Interviewer: A phenylalanine stands out from a strand of our target, a CRISPR-associated protein from the Bacteroidota/Chlorobiota group.

The target sequence, possibly one domain of the protein, is: MLLNLSNHPSSSWPEKQIQEANRLFGDIRDMPFPHIDPEASEEDIQRLSEVYKEDILAMRPQAVHIMGELTFCFQLVFKLRQVGIPCLASTTHRTTEDLPNGTKISKFEFVRFRKYDL

The starting minibinder, 66 residues long, is: GRYYVVGVYDRDNNFVFIAAYTLRDVNREARRATGIPSLIVRPEDVMLLTPDELDRFLDAMHAYYQ

Folding the sequences together gives this model.
């Protein structure tokens, strides 16, 4: 099971992204990304990331897809990797086609999951 | 000039932005991308962007979508 901690529920993912997640991890569960208060202290972010780490551990995912507010993501990824849970982000490719009449068509395509790794 | 710009999901659920100088061209390309021949993109559904605004918008959307 892949746990999706992002603002993009898996129902809105491109078909290729859903298929790759199912191929690698069997199924997908969505967990809403928390609102991160702009006034929150570093201590607040550490405490929140500890709560999320504990909740995620209880779900026993094979991996966690994490995309959102950078400081929270950094703390949570650090904590999850310490307990052996792989963390992933998704990558996209932007292609633009210019048609003869001046029309531009820009497509955002899922490329792969990439590990938060060293 | 300015582009009429709309975002649609194609048949594979990829997000696609179409920027054209006429709403007619937007509708044609939106129908092609979605595979929905009855699709209507209305004037209220589009953004009006200069070429520079479009470039900045697409860069921002790329960062937002991953």
């Amino acid at each position: 099971m892949l746990l999706n901690l992002s603002n993009h529920p898996s129902s809105s993912w491109p078909e290729k992204q859903i298929q790759e997640a199912n191929r690698l991890f069997g199924d997908i569960r969505d967990m809403p990304f928390p609102h991160i208060d702009p006034e929150a202290s570093e201590e607040d972010i550490q405490r929140l990331s500890e709560v999320y780490k504990e909740d995620i551990l209880a779900m026993r995912p094979q991996a966690v897809h994490i995309m959102g507010e950078l400081t929270f993501c950094f703390q949570l990824v650090f904590k999850l990797r310490q307990v052996g849970i792989p963390c992933l982000a998704s990558t996209t490719h932007r292609t633009t086609e210019d048609l003869p009449n001046g029309t531009k068509i820009s497509k955002f395509e899922f490329v792969r999951f990439r590990k938060y790794d060293l | 000039g300015r582009y009429y710009v709309v975002g649609v999901y194609d048949r594979d659920n990829n997000f696609v932005f179409i920027a054209a100088y006429t709403l007619r061209d937007v509708n044609r390309e939106a129908r092609r991308a979605t595979g929905i021949p009855s699709l209507i993109v209305r004037p209220e559904d589009v953004m009006l962007l200069t070429p520079d605004e479009l470039d900045r918008f697409l860069d921002a959307m790329h960062a937002y979508y991953q």

How does the binder meet that ring?

Designer: It surrounds the target's Phe108 with its own Phe17, Met61 and His62. Its second strand pairs with the target backbone from Lys104 to Phe108, its first helix lies by target Leu99 and Ile105, and its second helix by target Arg94. All the structures and binding effects we discuss are computed rather than measured.

Interviewer: What does the first step, N13F/L58T, do?

Designer: It is predicted to bind worse than the start. In the binder's second strand, Phe13 rests against target Glu15 but lacks asparagine's hydrogen bond to the Trp13 backbone. In the second helix, the shorter Thr58 loses leucine's contacts with target Arg94 and Ser106, and binder Asp59 loses its salt bridge to Arg94. Either mutation could be responsible.

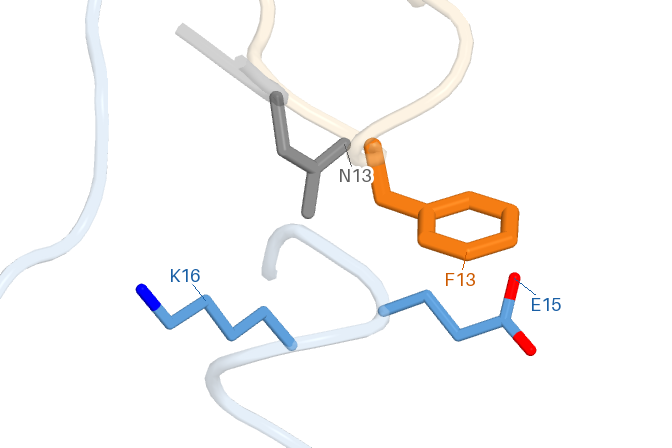
N13F beside target Glu15 and Lys16, with the old binder laid onto the new pose, the old side chain gray, the new one orange and target residues blue. Dashes in these pictures mark polar contacts in a single prediction; the discussion ignores those that don't recur across predictions.

Interviewer: And V16S/A20L, both in the second strand?

Designer: A large predicted loss. Binder Val16 and Ala20 ordinarily lie against target Lys107 and Thr103, respectively, but this variant cannot be placed reliably. Serine may support the strand less well, or leucine may be too bulky.

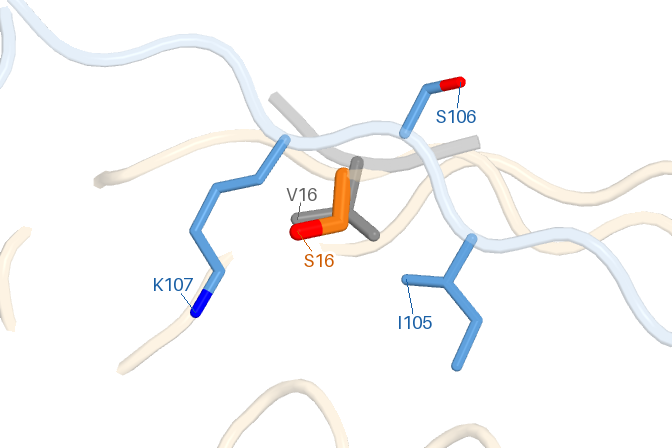
V16S with target Ile105, Ser106 and Lys107.

Interviewer: How does F17G fare on its own?

Designer: Predicted affinity falls sharply, and no dependable binding arrangement emerges. Binder Phe17 pairs its backbone with target Ser106 and sets its ring against Phe108. Glycine removes the ring and adds flexibility, probably undermining both packing and pairing.

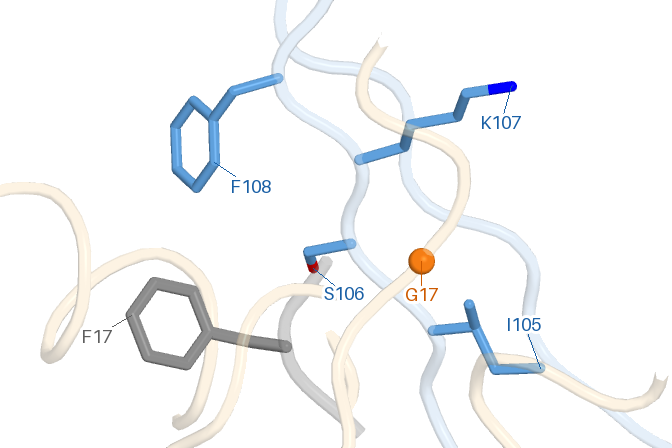
F17G laid onto the earlier design's pose, with target Ile105, Ser106, Lys107 and Phe108.

Interviewer: What about D10E/D12K, in the first strand and the following loop?

Designer: It comes out behind, so the start remains the baseline. Binder Glu10 preserves the salt bridge to target Lys107, but Lys12 only grazes target Pro14 and Glu15, losing aspartate's backbone hydrogen bond to the latter. The backbone bond from binder Phe15 to target Phe108 also goes. Those losses may outweigh removing a negative charge beside Glu15.

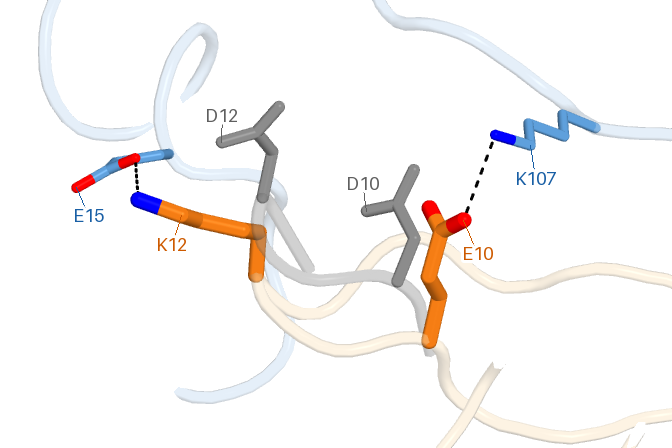
D10E/D12K with target Glu15 and Lys107.

Interviewer: Where does D12R/F15P land?

Designer: It is predicted to bind better and becomes the baseline. Binder Arg12 removes the like-charge pairing with target Glu15 while keeping the backbone bond. In the second strand, Pro15 retains the backbone bond to target Phe108, which its carbonyl can accept, and adds packing against that residue. Charge relief with the backbone bonds intact may help, as may proline's fit, but their effects aren't separated.

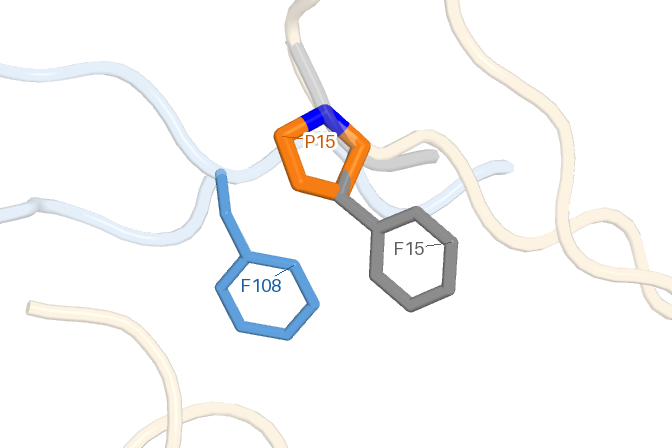
F15P beside target Phe108.

Interviewer: From there, what happens with E29V/L58H, one mutation in each helix?

Designer: Predicted affinity falls. Binder Val29 keeps glutamate's contacts with target Leu99 and Ile105 and adds Thr103. His58, however, only skims target Arg94 and Ser106, and the bridge from binder Asp59 to Arg94 disappears again. That repetition suggests Leu58 helps seat the second helix, though it never changes alone.

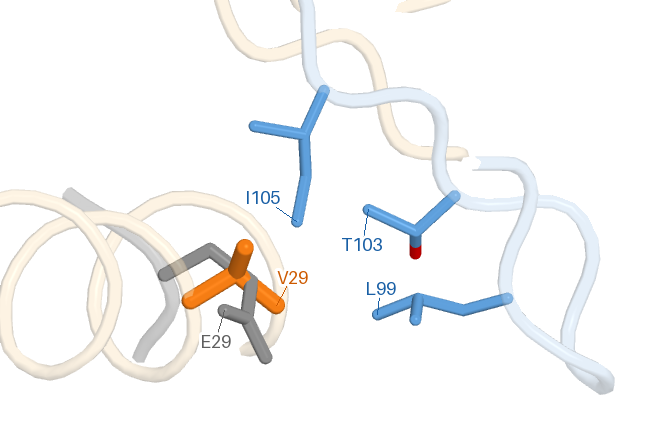
E29V with target Leu99, Thr103 and Ile105.

Interviewer: And A19Y, in the second strand?

Designer: It is far inferior by the score. Binder Tyr19 keeps the backbone bond to target Lys104, adds packing there and hydrogen-bonds to Ser106. Yet binder Tyr3, Tyr21 and Glu29 lose their contacts with target Lys104, Gly102 and Ile105, respectively. The large ring seems to make its own contacts at the expense of the surrounding fit.

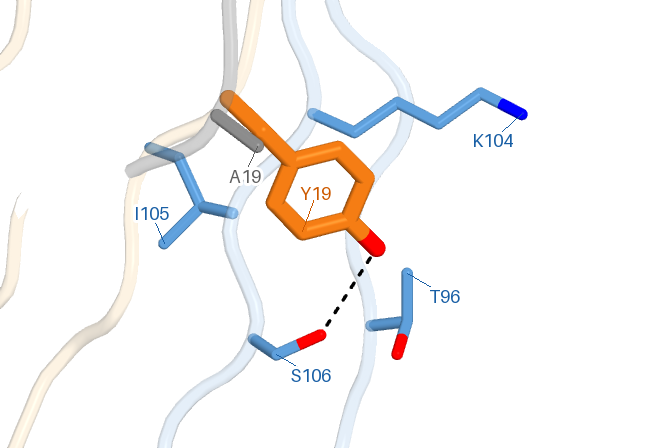
A19Y with target Thr96, Lys104, Ile105 and Ser106.

Interviewer: What does Q66E do at the binder's C-terminus?

Designer: Predicted affinity is about the same, so the baseline keeps Gln66. The glutamine only brushes the target around Met67 and Thr91, whereas glutamate settles against Thr91. A chain end may be too mobile for that contact to matter much.

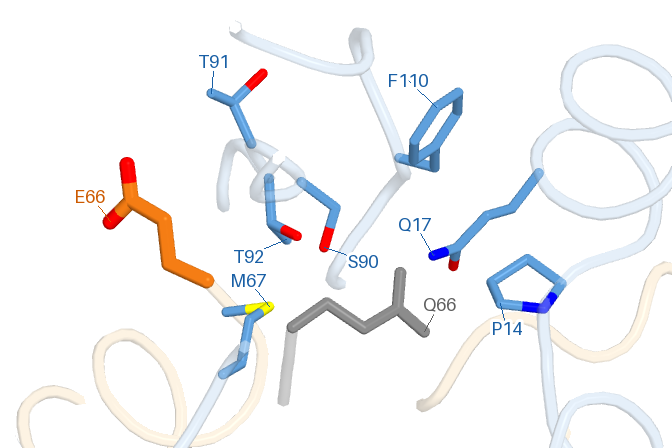
Q66E with nearby target residues, including Met67, Ser90, Thr91 and Thr92.

Interviewer: And Y64F, nearby in the second helix?

Designer: It comes out roughly level and isn't carried forward. Either residue lies against target His8 and hydrogen-bonds to it through the binder backbone, so tyrosine's hydroxyl appears dispensable.

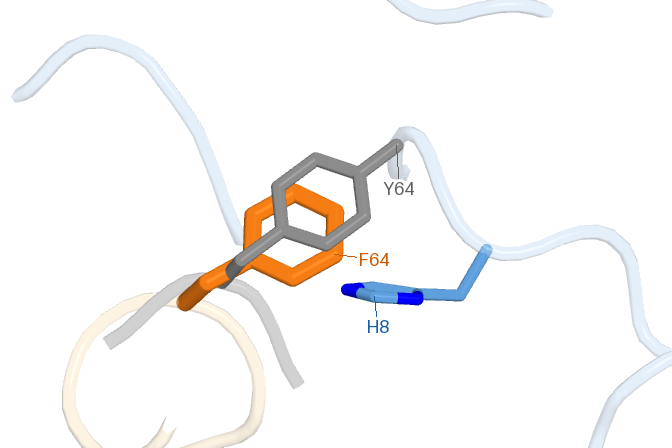
Y64F beside target His8.

Interviewer: How about N13Q/A19G, back in the second strand?

Designer: That pair is predicted to bind much worse. In the baseline, binder Asn13 hydrogen-bonds to the backbone of target Ser12 and Trp13, while Ala19 pairs with target Lys104. The variant has no trustworthy placement, so I can only infer that glutamine overreaches or glycine loosens the strand.

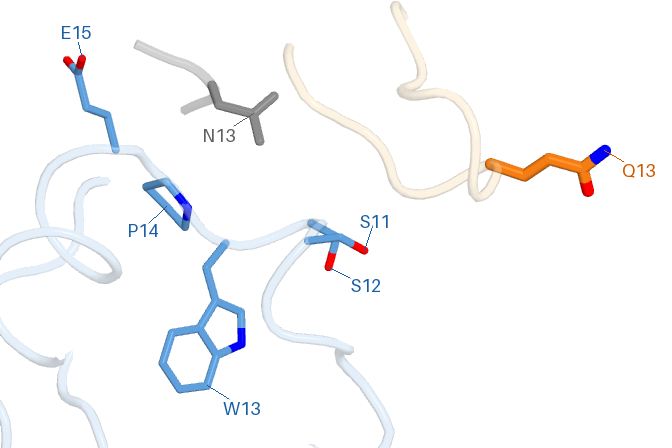
N13Q laid onto the earlier design's pose, with target Ser11 through Glu15.

Interviewer: What follows from P15A/F17R?

Designer: A large predicted loss, with the binder's position left uncertain. Both mutations replace residues that nestle against target Phe108. Putting a charged arginine where an aromatic ring sits is a plausible cause, consistent with F17G, although losing proline may contribute.

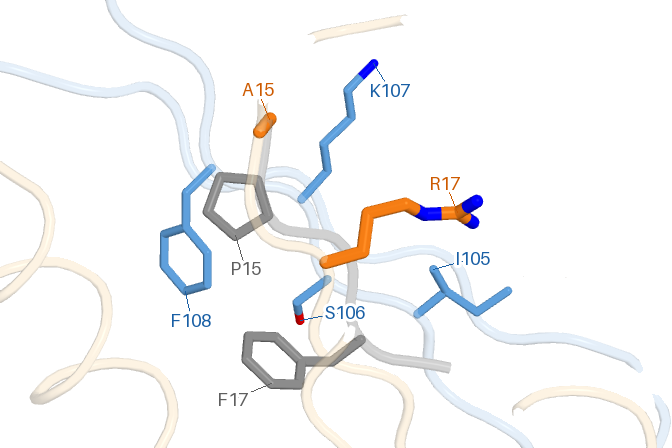
P15A/F17R with target Ile105, Ser106, Lys107 and Phe108.

Interviewer: And E29Y, in the first helix?

Designer: The prediction is essentially unchanged, and Glu29 stays. Like valine earlier, tyrosine touches target Thr103 as well as Leu99 and Ile105. This patch seems to accept quite different side chains without rewarding the extra contact.

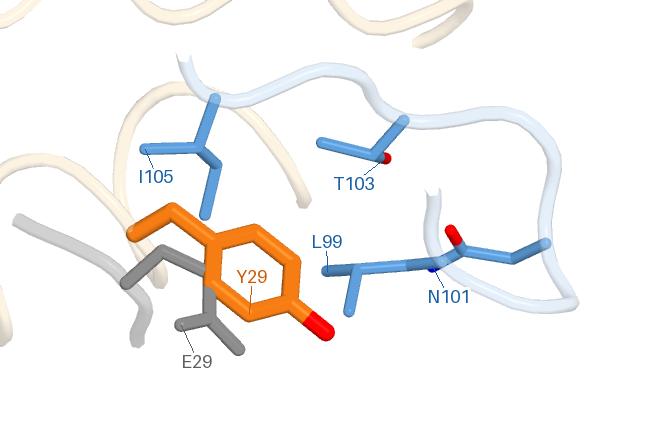
E29Y with target Leu99, Asn101, Thr103 and Ile105.

Interviewer: What does Y9R do in the first strand?

Designer: Predicted affinity rises, and the mutation joins D12R/F15P in the baseline. Binder Tyr9 has no lasting contact with the target, whereas Arg9 hydrogen-bonds to the backbone of target Ser12. Arginine is long, flexible and rich in hydrogen-bond donors, which suits reaching a backbone carbonyl. As the only mutation here it earns the credit, and the new bond is the likely reason.

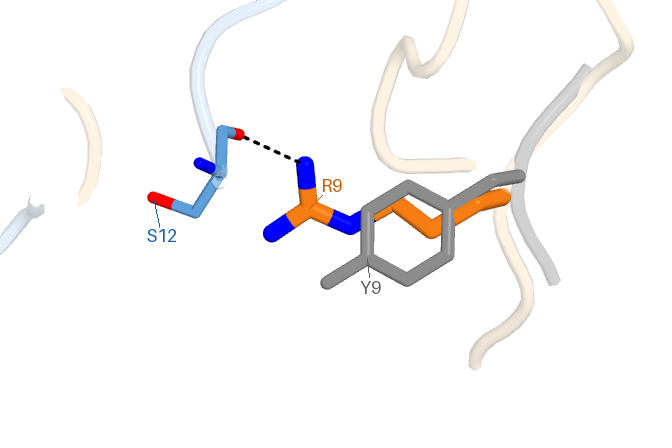
Y9R beside target Ser12.

Interviewer: How does Y3A/D55Q compare with that baseline?

Designer: It comes out behind in the prediction. Trimming Tyr3 in the binder's first strand removes its packing against target Lys104. In the second helix, Gln55 gives up aspartate's glancing contact with target Arg94, and binder Leu58 loses its contacts with Arg94 and Ser106. An aromatic ring suits lysine's long carbon chain, so losing Tyr3 may matter, but so may the helix change.

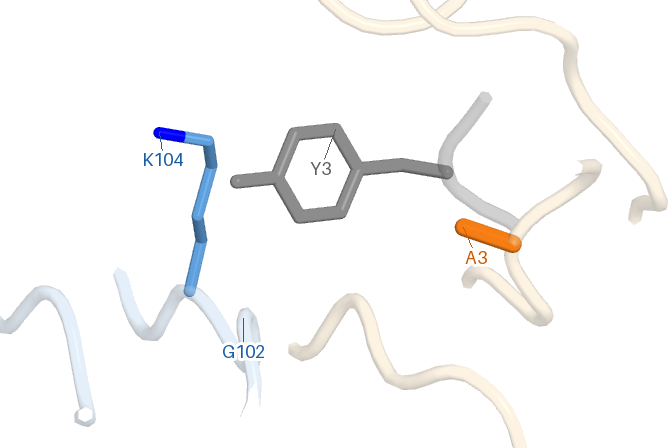
Y3A with target Gly102 and Lys104.

Interviewer: And the step with I18D/M61F?

Designer: Predicted affinity falls steeply, and no convincing complex emerges. Binder Ile18 hardly meets target Thr103 and Lys104, but it belongs to the pairing strand, where aspartate is generally unfavorable. In the second helix, replacing flexible Met61 with a rigid ring might crowd target Phe108. Both explanations remain guesses.

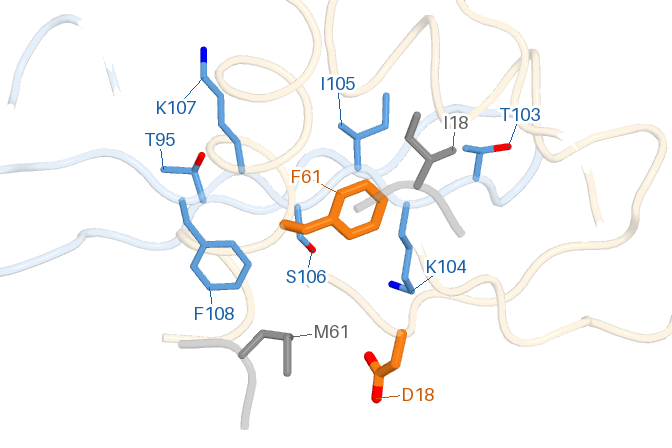
I18D/M61F laid onto the earlier design's pose, with target Thr95 and Thr103 through Phe108.

Interviewer: What about N14R, early in the second strand?

Designer: It is inferior by the score. Binder Asn14 rests against target Lys107. Arginine gains a salt bridge to target Glu109, but brings positive charge beside Lys107, whose bridge to binder Asp10 is lost. Another new bridge, from binder Arg32 to target Glu97, apparently doesn't compensate. A neutral residue may better suit this spot between opposite charges.

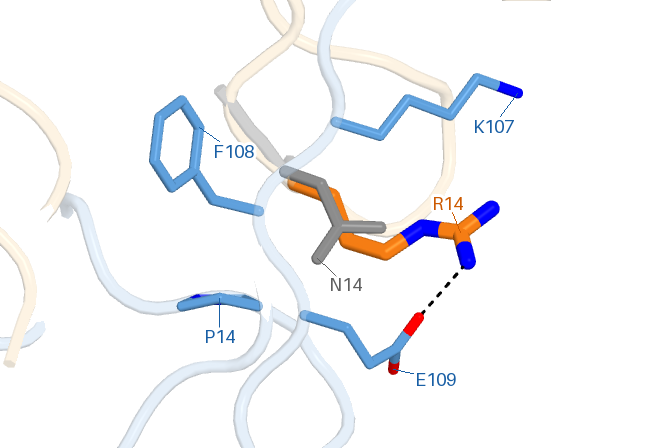
N14R with target Pro14, Lys107, Phe108 and Glu109.

Interviewer: How does R24A/V26A fare in the first helix?

Designer: It is predicted to bind about as well, and the baseline stands. Neither position holds a steady target contact before or after, which probably explains the indifference.

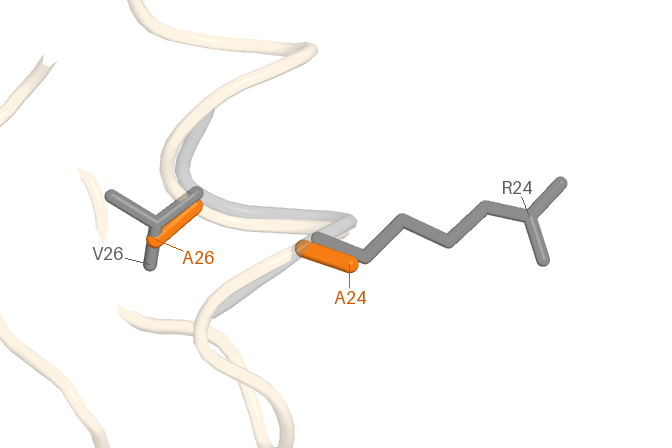
R24A/V26A, with no target residue close enough to be drawn.

Interviewer: And F17Y?

Designer: It roughly ties in the prediction, so Phe17 stays. Binder Tyr17 preserves both the backbone bond to target Ser106 and the packing against Phe108. Alongside the glycine and arginine variants, this suggests the aromatic ring is what matters, with room for a hydroxyl.

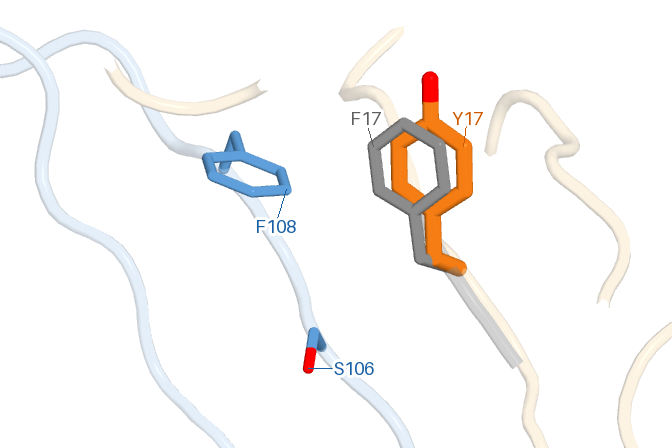
F17Y with target Ser106 and Phe108.

Interviewer: Which design is best overall?

Designer: The one carrying Y9R/D12R/F15P, which is predicted to bind far better than the start. Its interface is modelled with confidence, and there binder Arg12 also forms a salt bridge with target Glu15.

Its sequence is: GRYYVVGVRDRRNNPVFIAAYTLRDVNREARRATGIPSLIVRPEDVMLLTPDELDRFLDAMHAYYQ

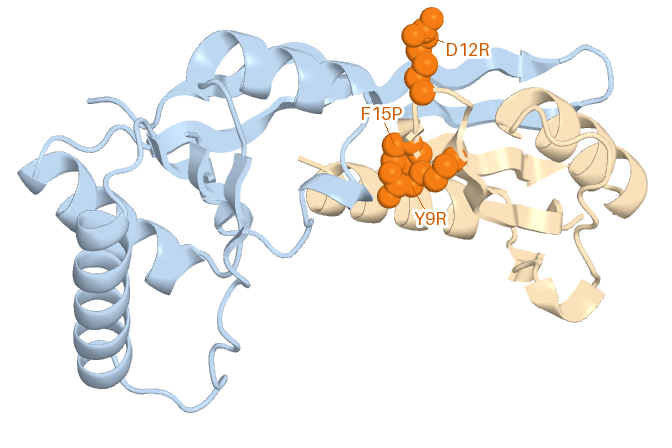
The whole final complex, with the target pale blue, the binder pale orange and the side chains of Y9R/D12R/F15P as orange spheres.

Interviewer: So what does this target want from a binder?

Designer: The predictions favor an intact binder strand paired with target Lys104, Ser106 and Phe108. Along it, they favor an aromatic ring at position 17 and a small alanine at 19, with Pro15, Met61 and His62 helping to enclose the target's phenylalanine. Near target Ser12 and Glu15, they favor arginine at binder position 9 and, at least together with Pro15, at 12. The best design also keeps Asp10 bridged to target Lys107, Tyr3 against target Lys104, and Leu58 and Asp59 at target Arg94.

They disfavor stripping the ring from binder position 17, putting a bulky ring at 19 or placing arginine at 14. Paired mutations also suggest caution with glycine, serine or aspartate in the pairing strand. Binder positions 24, 26, 29, 64 and 66 look more forgiving. Above all, a new contact brings no assurance of a predicted gain, especially when it displaces existing ones.